# Editing an antibody against a Rhizobium toxin

The surface this antibody covered on its target, a toxin from Rhizobium, was largely helical. Arginines and a tyrosine lay along one stretch, and a run of glutamates, interrupted by a histidine and a leucine, along another. All structures and effects on binding here are computed estimates, not measurements.

Target: MSYRLTRRAADNIREIYRRGTEIFGEAQAEAYHLHLEYVFELIADNPQISPERTEITPPARVHPAGSHLVIYRLKDNGDVIIIAVPNARADWQDNFG

Starting antibody Fv: VH: QVQLVESGGGLIQPGGSLRLSCAASGFTFSKYAMSWVRQAPGKGLEWVSVIFHNGNTYYADSVKGRFTISRDNSKNTLYLQMNSLRAEDTAVYYCARVLPGVIFIMYWGQGTLVTVSS VL: QSALTQPPSASGSPGQSVTISCTGTSSDVGGYTPVSWYQQHPGKAPKLMIYEDKYRPSGVPDRFSGSKSGNTASLTVSGLQAEDEADYYCSSYIEDTNKIVFGGGTKLTVL

This is the structural model for those sequences.
């Protein structure tokens, strides 16, 4: 299985961890971070688990993870690129396309 | 309560082999990356190796080909097999827990001393 | 593997501030590569003091602060106390090679 994070996605998960430590404490932030990593691996093992959304420019796939969404695409070689991990209730579509 | 307890250190002659163990408790071991970091007497910290939760391993150039990191998730145990030991491998070896994707070390063991000497 | 560059020693009197530098390259300290700082008292395991350049884990006093500019990360210890006398190490993770790198360490003496 193979996935890579964009800089935006890496910044997203680091900020999620940091905010989680402020709000819920380090143990809960760590558990949530491990859940995000599990979802990334699930996507890498089954890249077509979510359908491509063509209303997004460029087209991307969207998979839920807790209170967040995982925005990803597939490279031609089958590798997964995790583009962003926005909050599910935010206006995340405004930052695409 | 996260605990990491290293064992297996001792005195060995150059060219010898030694296997270190790190018993882990207080967390779901299989979900974390685990690392070895060493410190020669009076010297600084030197990263040795990491094993990720998916089994991928990486090594410092100074030990690559001689040391093998491994894990047994059923026993919550991290291992370091050290072969072809040299005097410069003399150090305290620390076991460390690493959160995947956010690479810093919040939890360290207390270390086990390896002395390589004639 | 290259160590990150730290001064071998630093000193200050109680109540003063001391800044310890950690210099690398754009691939190991600069840009988007997060830097962490560790404190180590003699005979003890290291303790994480700063992660992701500037954040303190729970239990670390706010007189420890981190910053980064260009290819240099800095740890500032304000209001020096006797227990701050220790060795300090910076560290980064090189994502392209999955290697962890440490600085050479700085011995902080409280005069």
């Amino acid at each position: 299985m193979s996935y890579r994070l964009t800089r935006r996605a890496a910044d997203n998960i680091r900020e999620i961890y940091r905010r989680g430590t402020e709000i819920f404490g380090e143990a809960q932030a760590e558990a949530y971070h491990l859940h995000l990593e599990y979802v990334f691996e699930l996507i890498a093992d089954n890249p077509q688990i979510s359908p491509e959304r063509t209303e997004i420019t460029p087209p991307a796939r969207v998979h839920p993870a807790g209170s967040h969404l995982v925005i990803y695409r597939l490279k031609d070689n089958g590798d997964v690129i995790i583009i962003a991990v926005p909050n599910a209730r935010a206006d995340w579509q405004d930052n695409f396309g | 309560q996260v605990q990491l307890v290293e064992s297996g250190g001792g005195l060995i002659q150059p060219g010898g082999s030694l296997r270190l163990s790190c018993a882990a408790s207080g967390f779901t071991f299989s979900k974390y990356a685990m690392s070895w970091v060493r410190q020669a007497p009076g010297k600084g910290l030197e990263w040795v190796s990491v094993i990720f939760h998916n089994g991928n391993t990486y090594y410092a150039d100074s030990v690559k080909g001689r040391f093998t990191i491994s894990r047994d998730n059923s026993k919550n145990t991290l291992y370091l097999q050290m072969n072809s030991l040299r005097a410069e491998d003399t150090a305290v070896y620390y076991c460390a827990r690493v959160l995947p994707g956010v690479i810093f070390i919040m939890y360290w063991g207390q270390g086990t001393l390896v002395t390589v000497s004639s | 593997q290259s160590a990150l560059t730290q001064p071998p020693s630093a000193s200050g009197s109680p109540g003063q501030s001391v800044t310890i530098s950690c210099t690398g390259t754009s691939s190991d300290v600069g840009g988007y590569t997060p830097v962490s700082w560790y404190q180590q008292h003699p005979g003890k395991a290291p303790k994480l003091m700063i992660y992701e350049d500037k954040y303190r884990p729970s239990g670390v006093p706010d007189r420890f602060s981190g910053s980064k500019s260009g290819n240099t990360a800095s740890l500032t210890v304000s209001g020096l106390q006797a227990e701050d006398e220790a060795d300090y190490y910076c560290s980064s993770y090189i994502e392209d090679t999955n290697k962890i790198v440490f600085g050479g360490g700085t011995k902080l003496t409280v005069l």

Numbering is sequential along each chain. Antibody residues are marked VH or VL, and unmarked residues belong to the target. Each design was built on, and compared with, the best design so far.

1. VH Met106Ile with VL Tyr32Ile was predicted to destabilize the complex. The methionine had rested against Glu26 and the tyrosine against Arg7. Both gave way to a shorter, branched side chain, but with no reliable placement for the antibody, neither edit could be singled out.

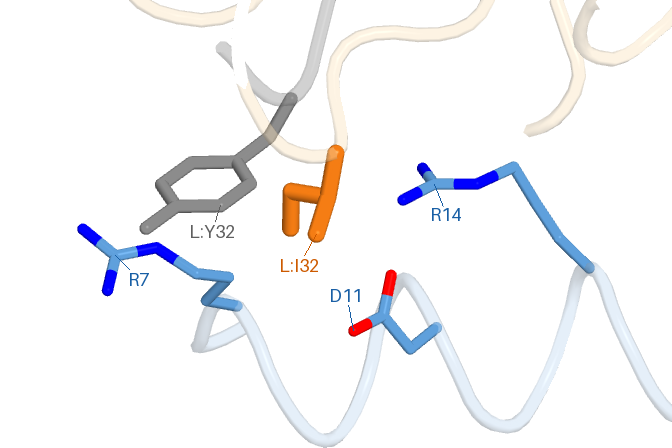
VL Tyr32Ile near the target's Arg7, Asp11 and Arg14, with the old side chain in gray, the new one in orange and target residues in blue. Only one of the repeated predictions is pictured each time, with dashes for its possible hydrogen bonds; the text goes by what most predictions agree on, which may be fewer bonds.

2. VH His53Tyr with VL Ser58Ala was predicted to destabilize the complex greatly, leaving the binding mode uncertain. The histidine had hydrogen-bonded to Glu41, a fit that a longer tyrosine might not reproduce. The serine had a backbone hydrogen bond to Glu26, which alanine could in principle keep.

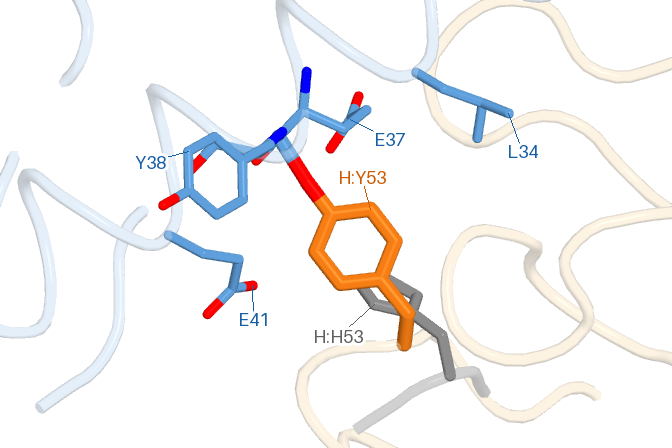
VH His53Tyr beside the target's Leu34, Glu37, Tyr38 and Glu41.

3. For VH Tyr32Thr with VL Tyr55Glu, the prediction was a large destabilization and no trustworthy pose. VH Tyr32 had hydrogen-bonded to Glu30 and leaned on Leu34, probably beyond a threonine's reach. VL Tyr55 had lain against Arg18, and offering that arginine an opposite charge did not rescue the pair.

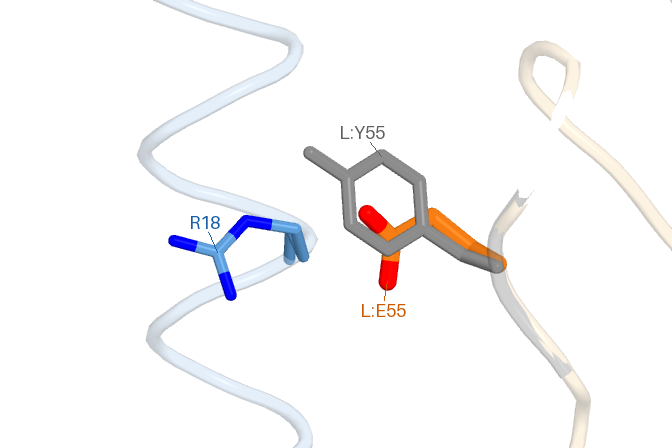
VL Tyr55Glu near the target's Arg18, with the variant laid onto the earlier design's pose.

4. VL Tyr55Leu alone was predicted to destabilize the complex. The new pose was too uncertain to read, but the old contact suggests a reason: an aromatic ring offers Arg18 a broad, flat face that leucine lacks.

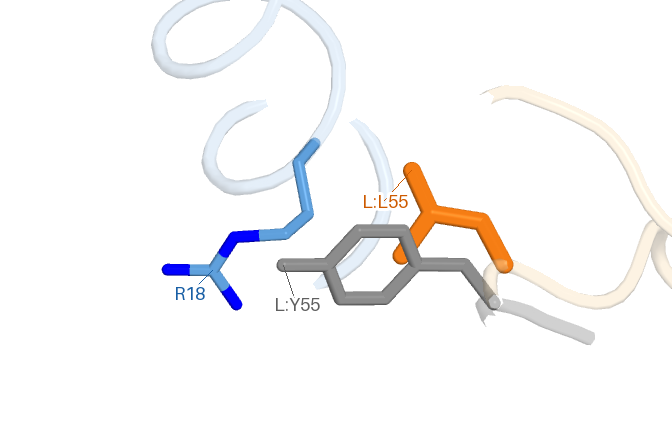
VL Tyr55Leu next to the target's Arg18.

5. VH Arg97Lys/Val102His with VL Tyr32Lys was predicted to be strongly destabilizing, with no dependable pose. VH Arg97 had formed a salt bridge with Glu30, and VH Val102 had grazed His33. The VL edit put a positive charge where tyrosine had met Arg7, so repulsion may have contributed.

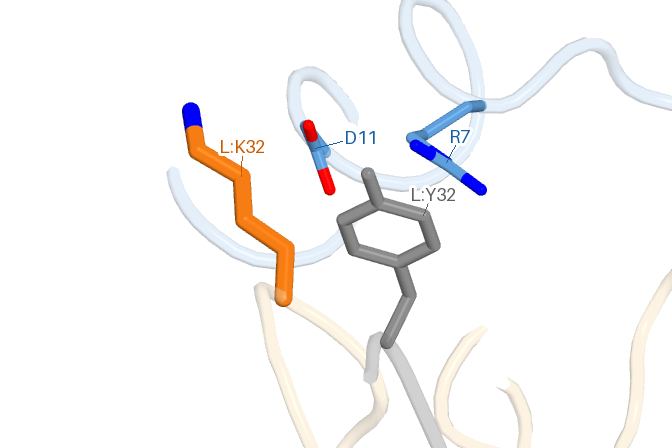
VL Tyr32Lys near the target's Arg7 and Asp11.

6. VH Val102Ile was predicted to stabilize the complex and was carried forward. Where valine, in CDR-H3, had only brushed His33, isoleucine settled against Arg14, Tyr17 and His33. Its extra carbon apparently filled spare room while keeping the same branched, hydrophobic character.

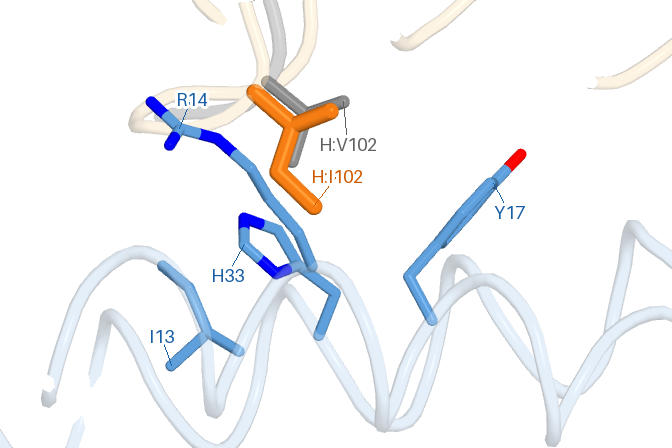
VH Val102Ile among the target's Ile13, Arg14, Tyr17 and His33.

7. VH Leu99Lys/Tyr107Ser with VL Tyr51His was predicted to destabilize the complex severely, and no clear pose emerged. VH Leu99 had nestled among Tyr17, Glu30, His33 and Leu34, where a charged group could be costly to bury. VL Tyr51, a framework residue, had also contacted Tyr17, while VH Tyr107 had only skimmed Glu30.

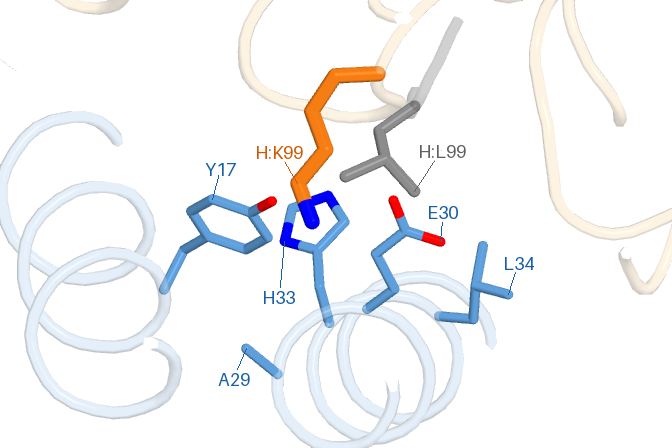
VH Leu99Lys among the target's Tyr17, Glu30, His33 and Leu34, with the variant laid onto the earlier design's pose.

8. VH Pro100Leu/Ile105Lys with VL Thr33Asp was predicted to stabilize the complex, and all three edits were kept. VH Ile105 had made no lasting target contact, whereas lysine formed a hydrogen bond to Tyr17 and a salt bridge with Glu30. VH Leu100 just reached Glu37, giving up the proline's backbone hydrogen bond to His33 and its contact with Leu34. VL position 33 stayed out of contact.

The pose also shifted. VH Ile102 left Tyr17 and His33 and reached Leu5 and Ala10, VH Ile103 met Tyr17, and VH Lys31 drew back from Leu34. The lysine's new bonds are an appealing explanation, but removing the proline could also have reshaped the loop.

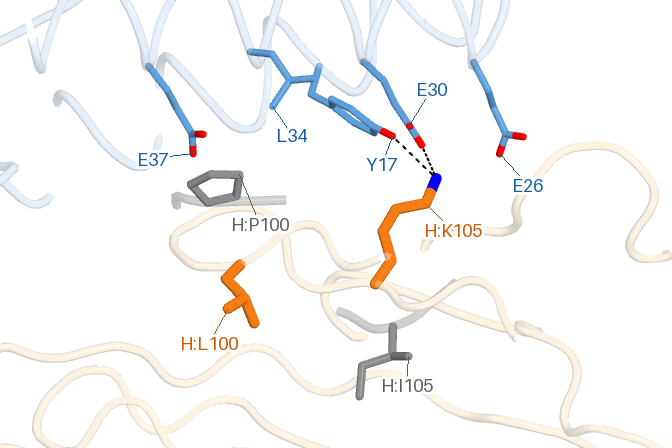
VH Pro100Leu/Ile105Lys with the target's Tyr17, Glu26, Glu30, Leu34 and Glu37.

9. A large destabilization was predicted for VH His53Lys/Lys105His, whose placement was unresolved. These edits replaced the residues bonding to Glu41 and to Tyr17 and Glu30, respectively. Shorter and mostly uncharged, histidine was probably a poor substitute for the lysine at VH 105, though either edit could have mattered.

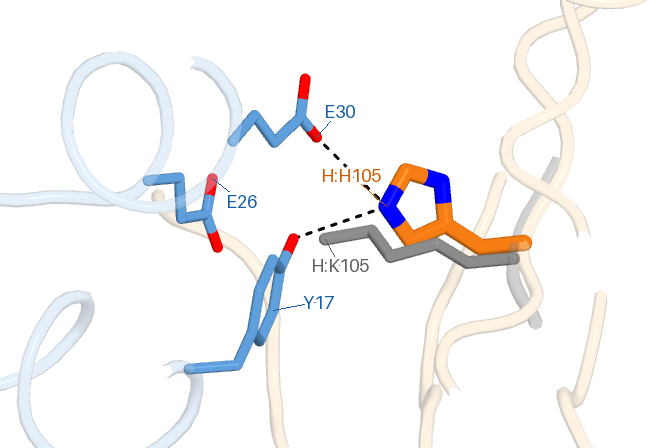
VH Lys105His near the target's Tyr17, Glu26 and Glu30.

10. VH Leu99Asn with VL Tyr51Met was likewise predicted to destabilize the complex heavily, without a credible pose. Both original residues had pressed against Tyr17, and the leucine also against Glu30 and Leu34. As in design 7, a polar residue at VH 99 came with a change at VL 51, so their effects could not be separated.

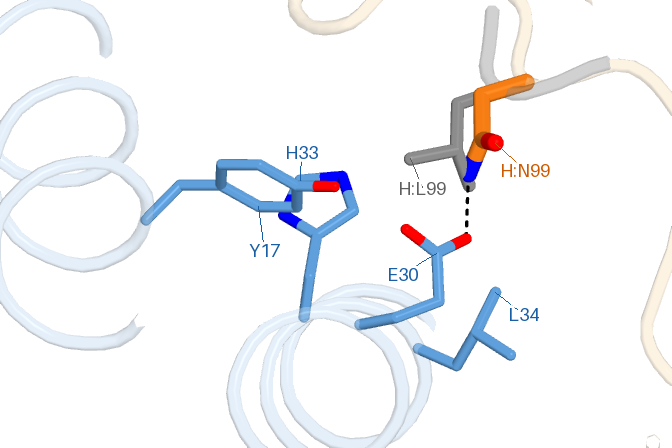
VH Leu99Asn among the target's Tyr17, Glu30, His33 and Leu34.

11. VH Ile102Tyr was predicted to destabilize the complex. Tyrosine retained the contacts with Leu5, Ala10 and Ile13 but lost the one with Arg14. This mostly hydrophobic patch seemed to suit a compact aliphatic side chain better than a long ring with a polar tip.

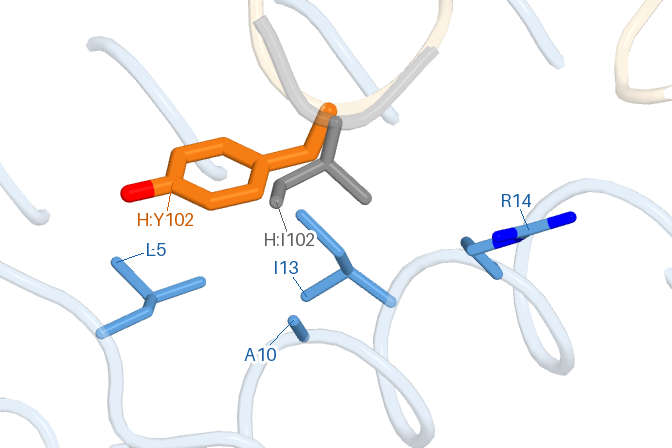
VH Ile102Tyr against the target's Leu5, Ala10, Ile13 and Arg14.

12. VH Leu100Ile with VL Ser58Thr left predicted stability about the same and was not adopted. Isoleucine grazed Glu37 as leucine had, and threonine preserved the backbone hydrogen bond to Glu26. Both were conservative swaps where the side chain appeared to do little binding.

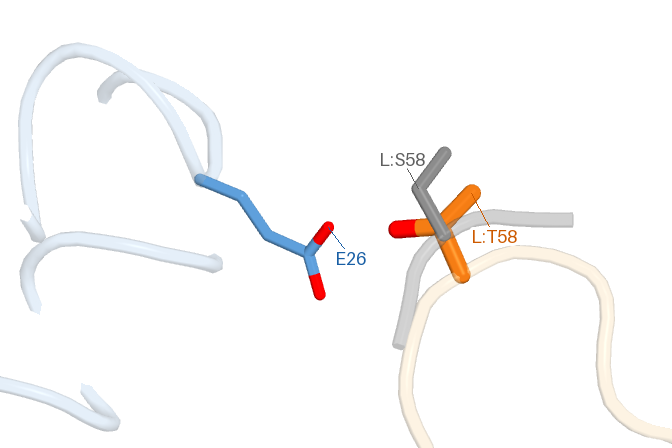
VL Ser58Thr beside the target's Glu26.

13. VH Tyr32Arg/Arg97Lys was predicted to destabilize the complex. Both new residues formed salt bridges with Glu30, and the arginine maintained the tyrosine's contact with Leu34. VH Tyr107 gained a hydrogen bond to Glu30, while VH Leu99 lost touch with it. With VH Lys105 already there, more positive charge may have crowded this glutamate and disturbed the packing.

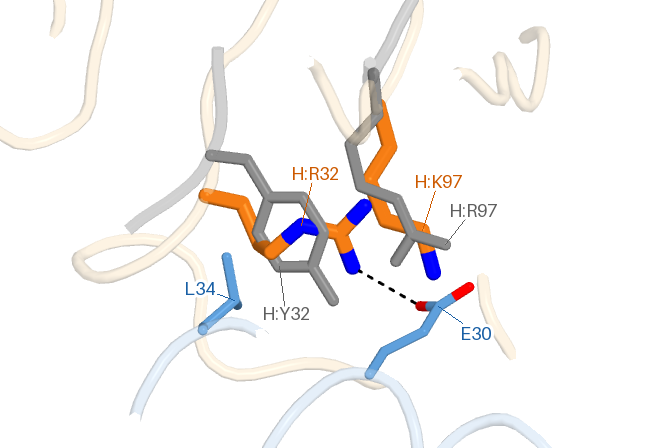
VH Tyr32Arg/Arg97Lys with the target's Glu30 and Leu34.

14. VL Asp53Ala was predicted to be roughly neutral and was set aside. Neither side chain engaged the target. Elsewhere, VH Lys105 gained packing against Tyr17 and VL Ser58 lost its backbone hydrogen bond to Glu26, changes that may have offset each other.

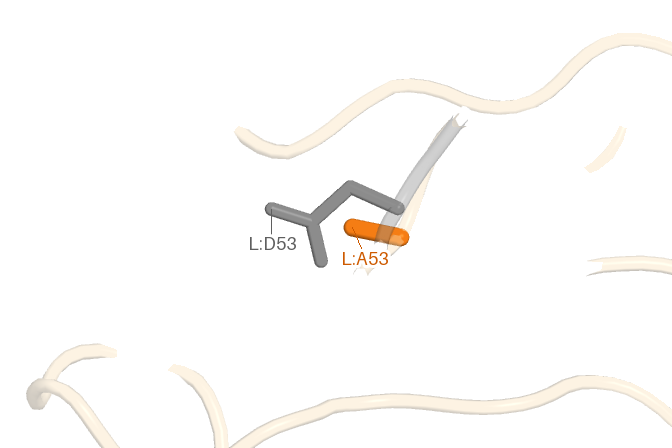
VL Asp53Ala, with no target residue close enough to be drawn.

15. VH Gly55Ser/Met106Ile was predicted to stabilize the complex and became the best design so far. Neither position had a persistent target contact before or after, so contacts do not explain the gain. VH Met106Ile had also appeared in design 1, but with a different partner edit and while the methionine still touched Glu26.

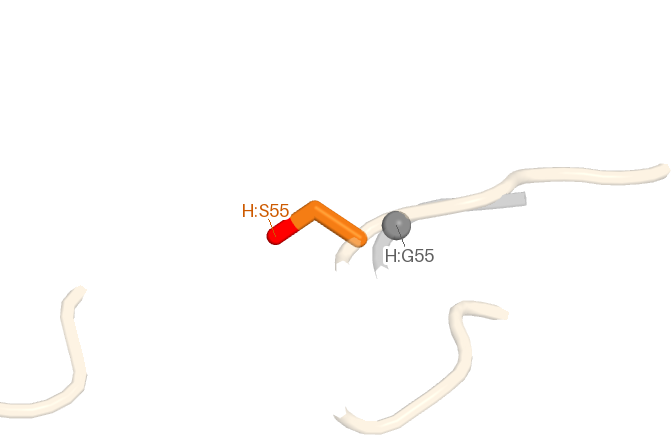
VH Gly55Ser, with no target residue near enough to be shown.

16. VH Lys105Gly with VL Tyr51Trp was predicted to destabilize the complex sharply. The lysine had by now been bridging Glu26 and Glu30 as well as hydrogen-bonding to and lying against Tyr17. Glycine lost all of this, while tryptophan stayed against Tyr17. The pose shifted, bringing VH His53 and VH Asn54 against Glu41 and pulling VH Ile102 off Leu5 and Ala10. The missing lysine is the likelier cause, although the bulkier tryptophan may share responsibility.

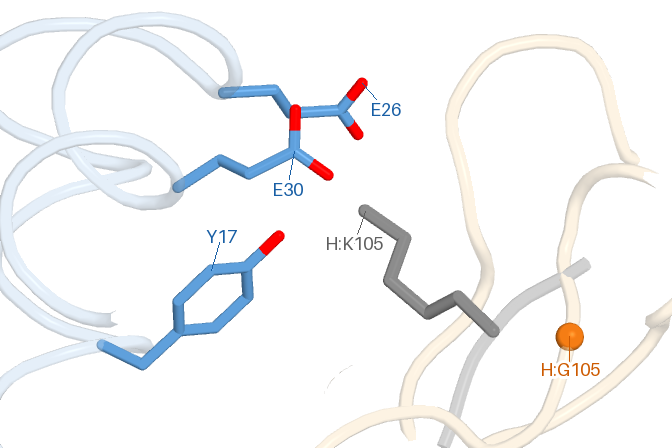
VH Lys105Gly near the target's Tyr17, Glu26 and Glu30.

17. VH Lys31Arg made no real difference to predicted stability and was not kept. Lysine had brushed Leu34, and arginine brushed both Leu34 and Ala31. The charge was unchanged and the contacts remained marginal.

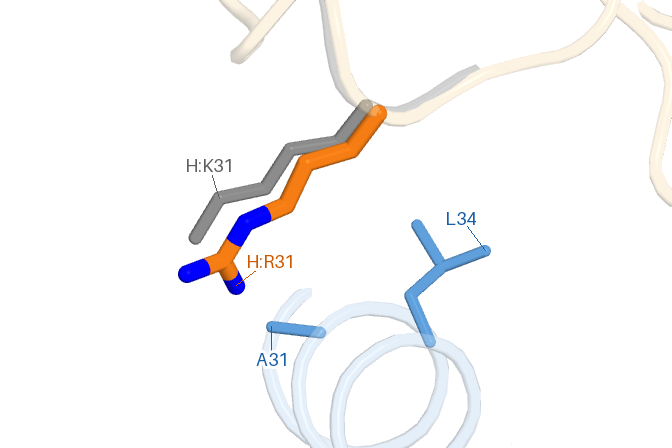
VH Lys31Arg near the target's Ala31 and Leu34.

The best overall was design 15, carrying VH Gly55Ser/Pro100Leu/Val102Ile/Ile105Lys/Met106Ile and VL Thr33Asp. It was predicted to form a far more stable complex than the starting antibody, with moderate confidence in the modelled interface.

Final sequence: VH: QVQLVESGGGLIQPGGSLRLSCAASGFTFSKYAMSWVRQAPGKGLEWVSVIFHNSNTYYADSVKGRFTISRDNSKNTLYLQMNSLRAEDTAVYYCARVLLGIIFKIYWGQGTLVTVSS VL: QSALTQPPSASGSPGQSVTISCTGTSSDVGGYDPVSWYQQHPGKAPKLMIYEDKYRPSGVPDRFSGSKSGNTASLTVSGLQAEDEADYYCSSYIEDTNKIVFGGGTKLTVL

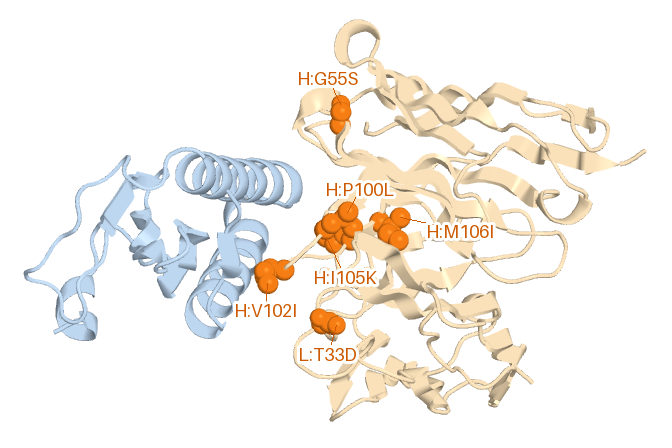
The whole final complex, with the target in pale blue, the antibody in pale orange and side chains that differ from the start as orange spheres.

The predictions favor a binder that covers Tyr17 and its hydrophobic neighbors with a closely fitting CDR-H3. That means isoleucine at VH 102 for Leu5, Ala10, Ile13 and Arg14, supported by VH Ile103, with VH Leu99 between Tyr17 and Leu34 and VL Tyr51 alongside. The acidic side appears to want well-placed polar partners: VH Lys105 for Glu26 and Glu30, VH Arg97 and VH Tyr32 for Glu30, and VH His53 for Glu41. On the basic side, VL Glu52 pairs with Arg14, and Arg18 favors the ring of VL Tyr55.

The predictions argue most directly against tyrosine at VH 102 and leucine at VL 55. Combined edits also warn, less conclusively, against polar residues at VH 99, replacing VH Lys105 or VH His53, and piling more positive charge around Glu30. Conservative swaps at VH 31, VH 100 and VL 58 are expected to change little.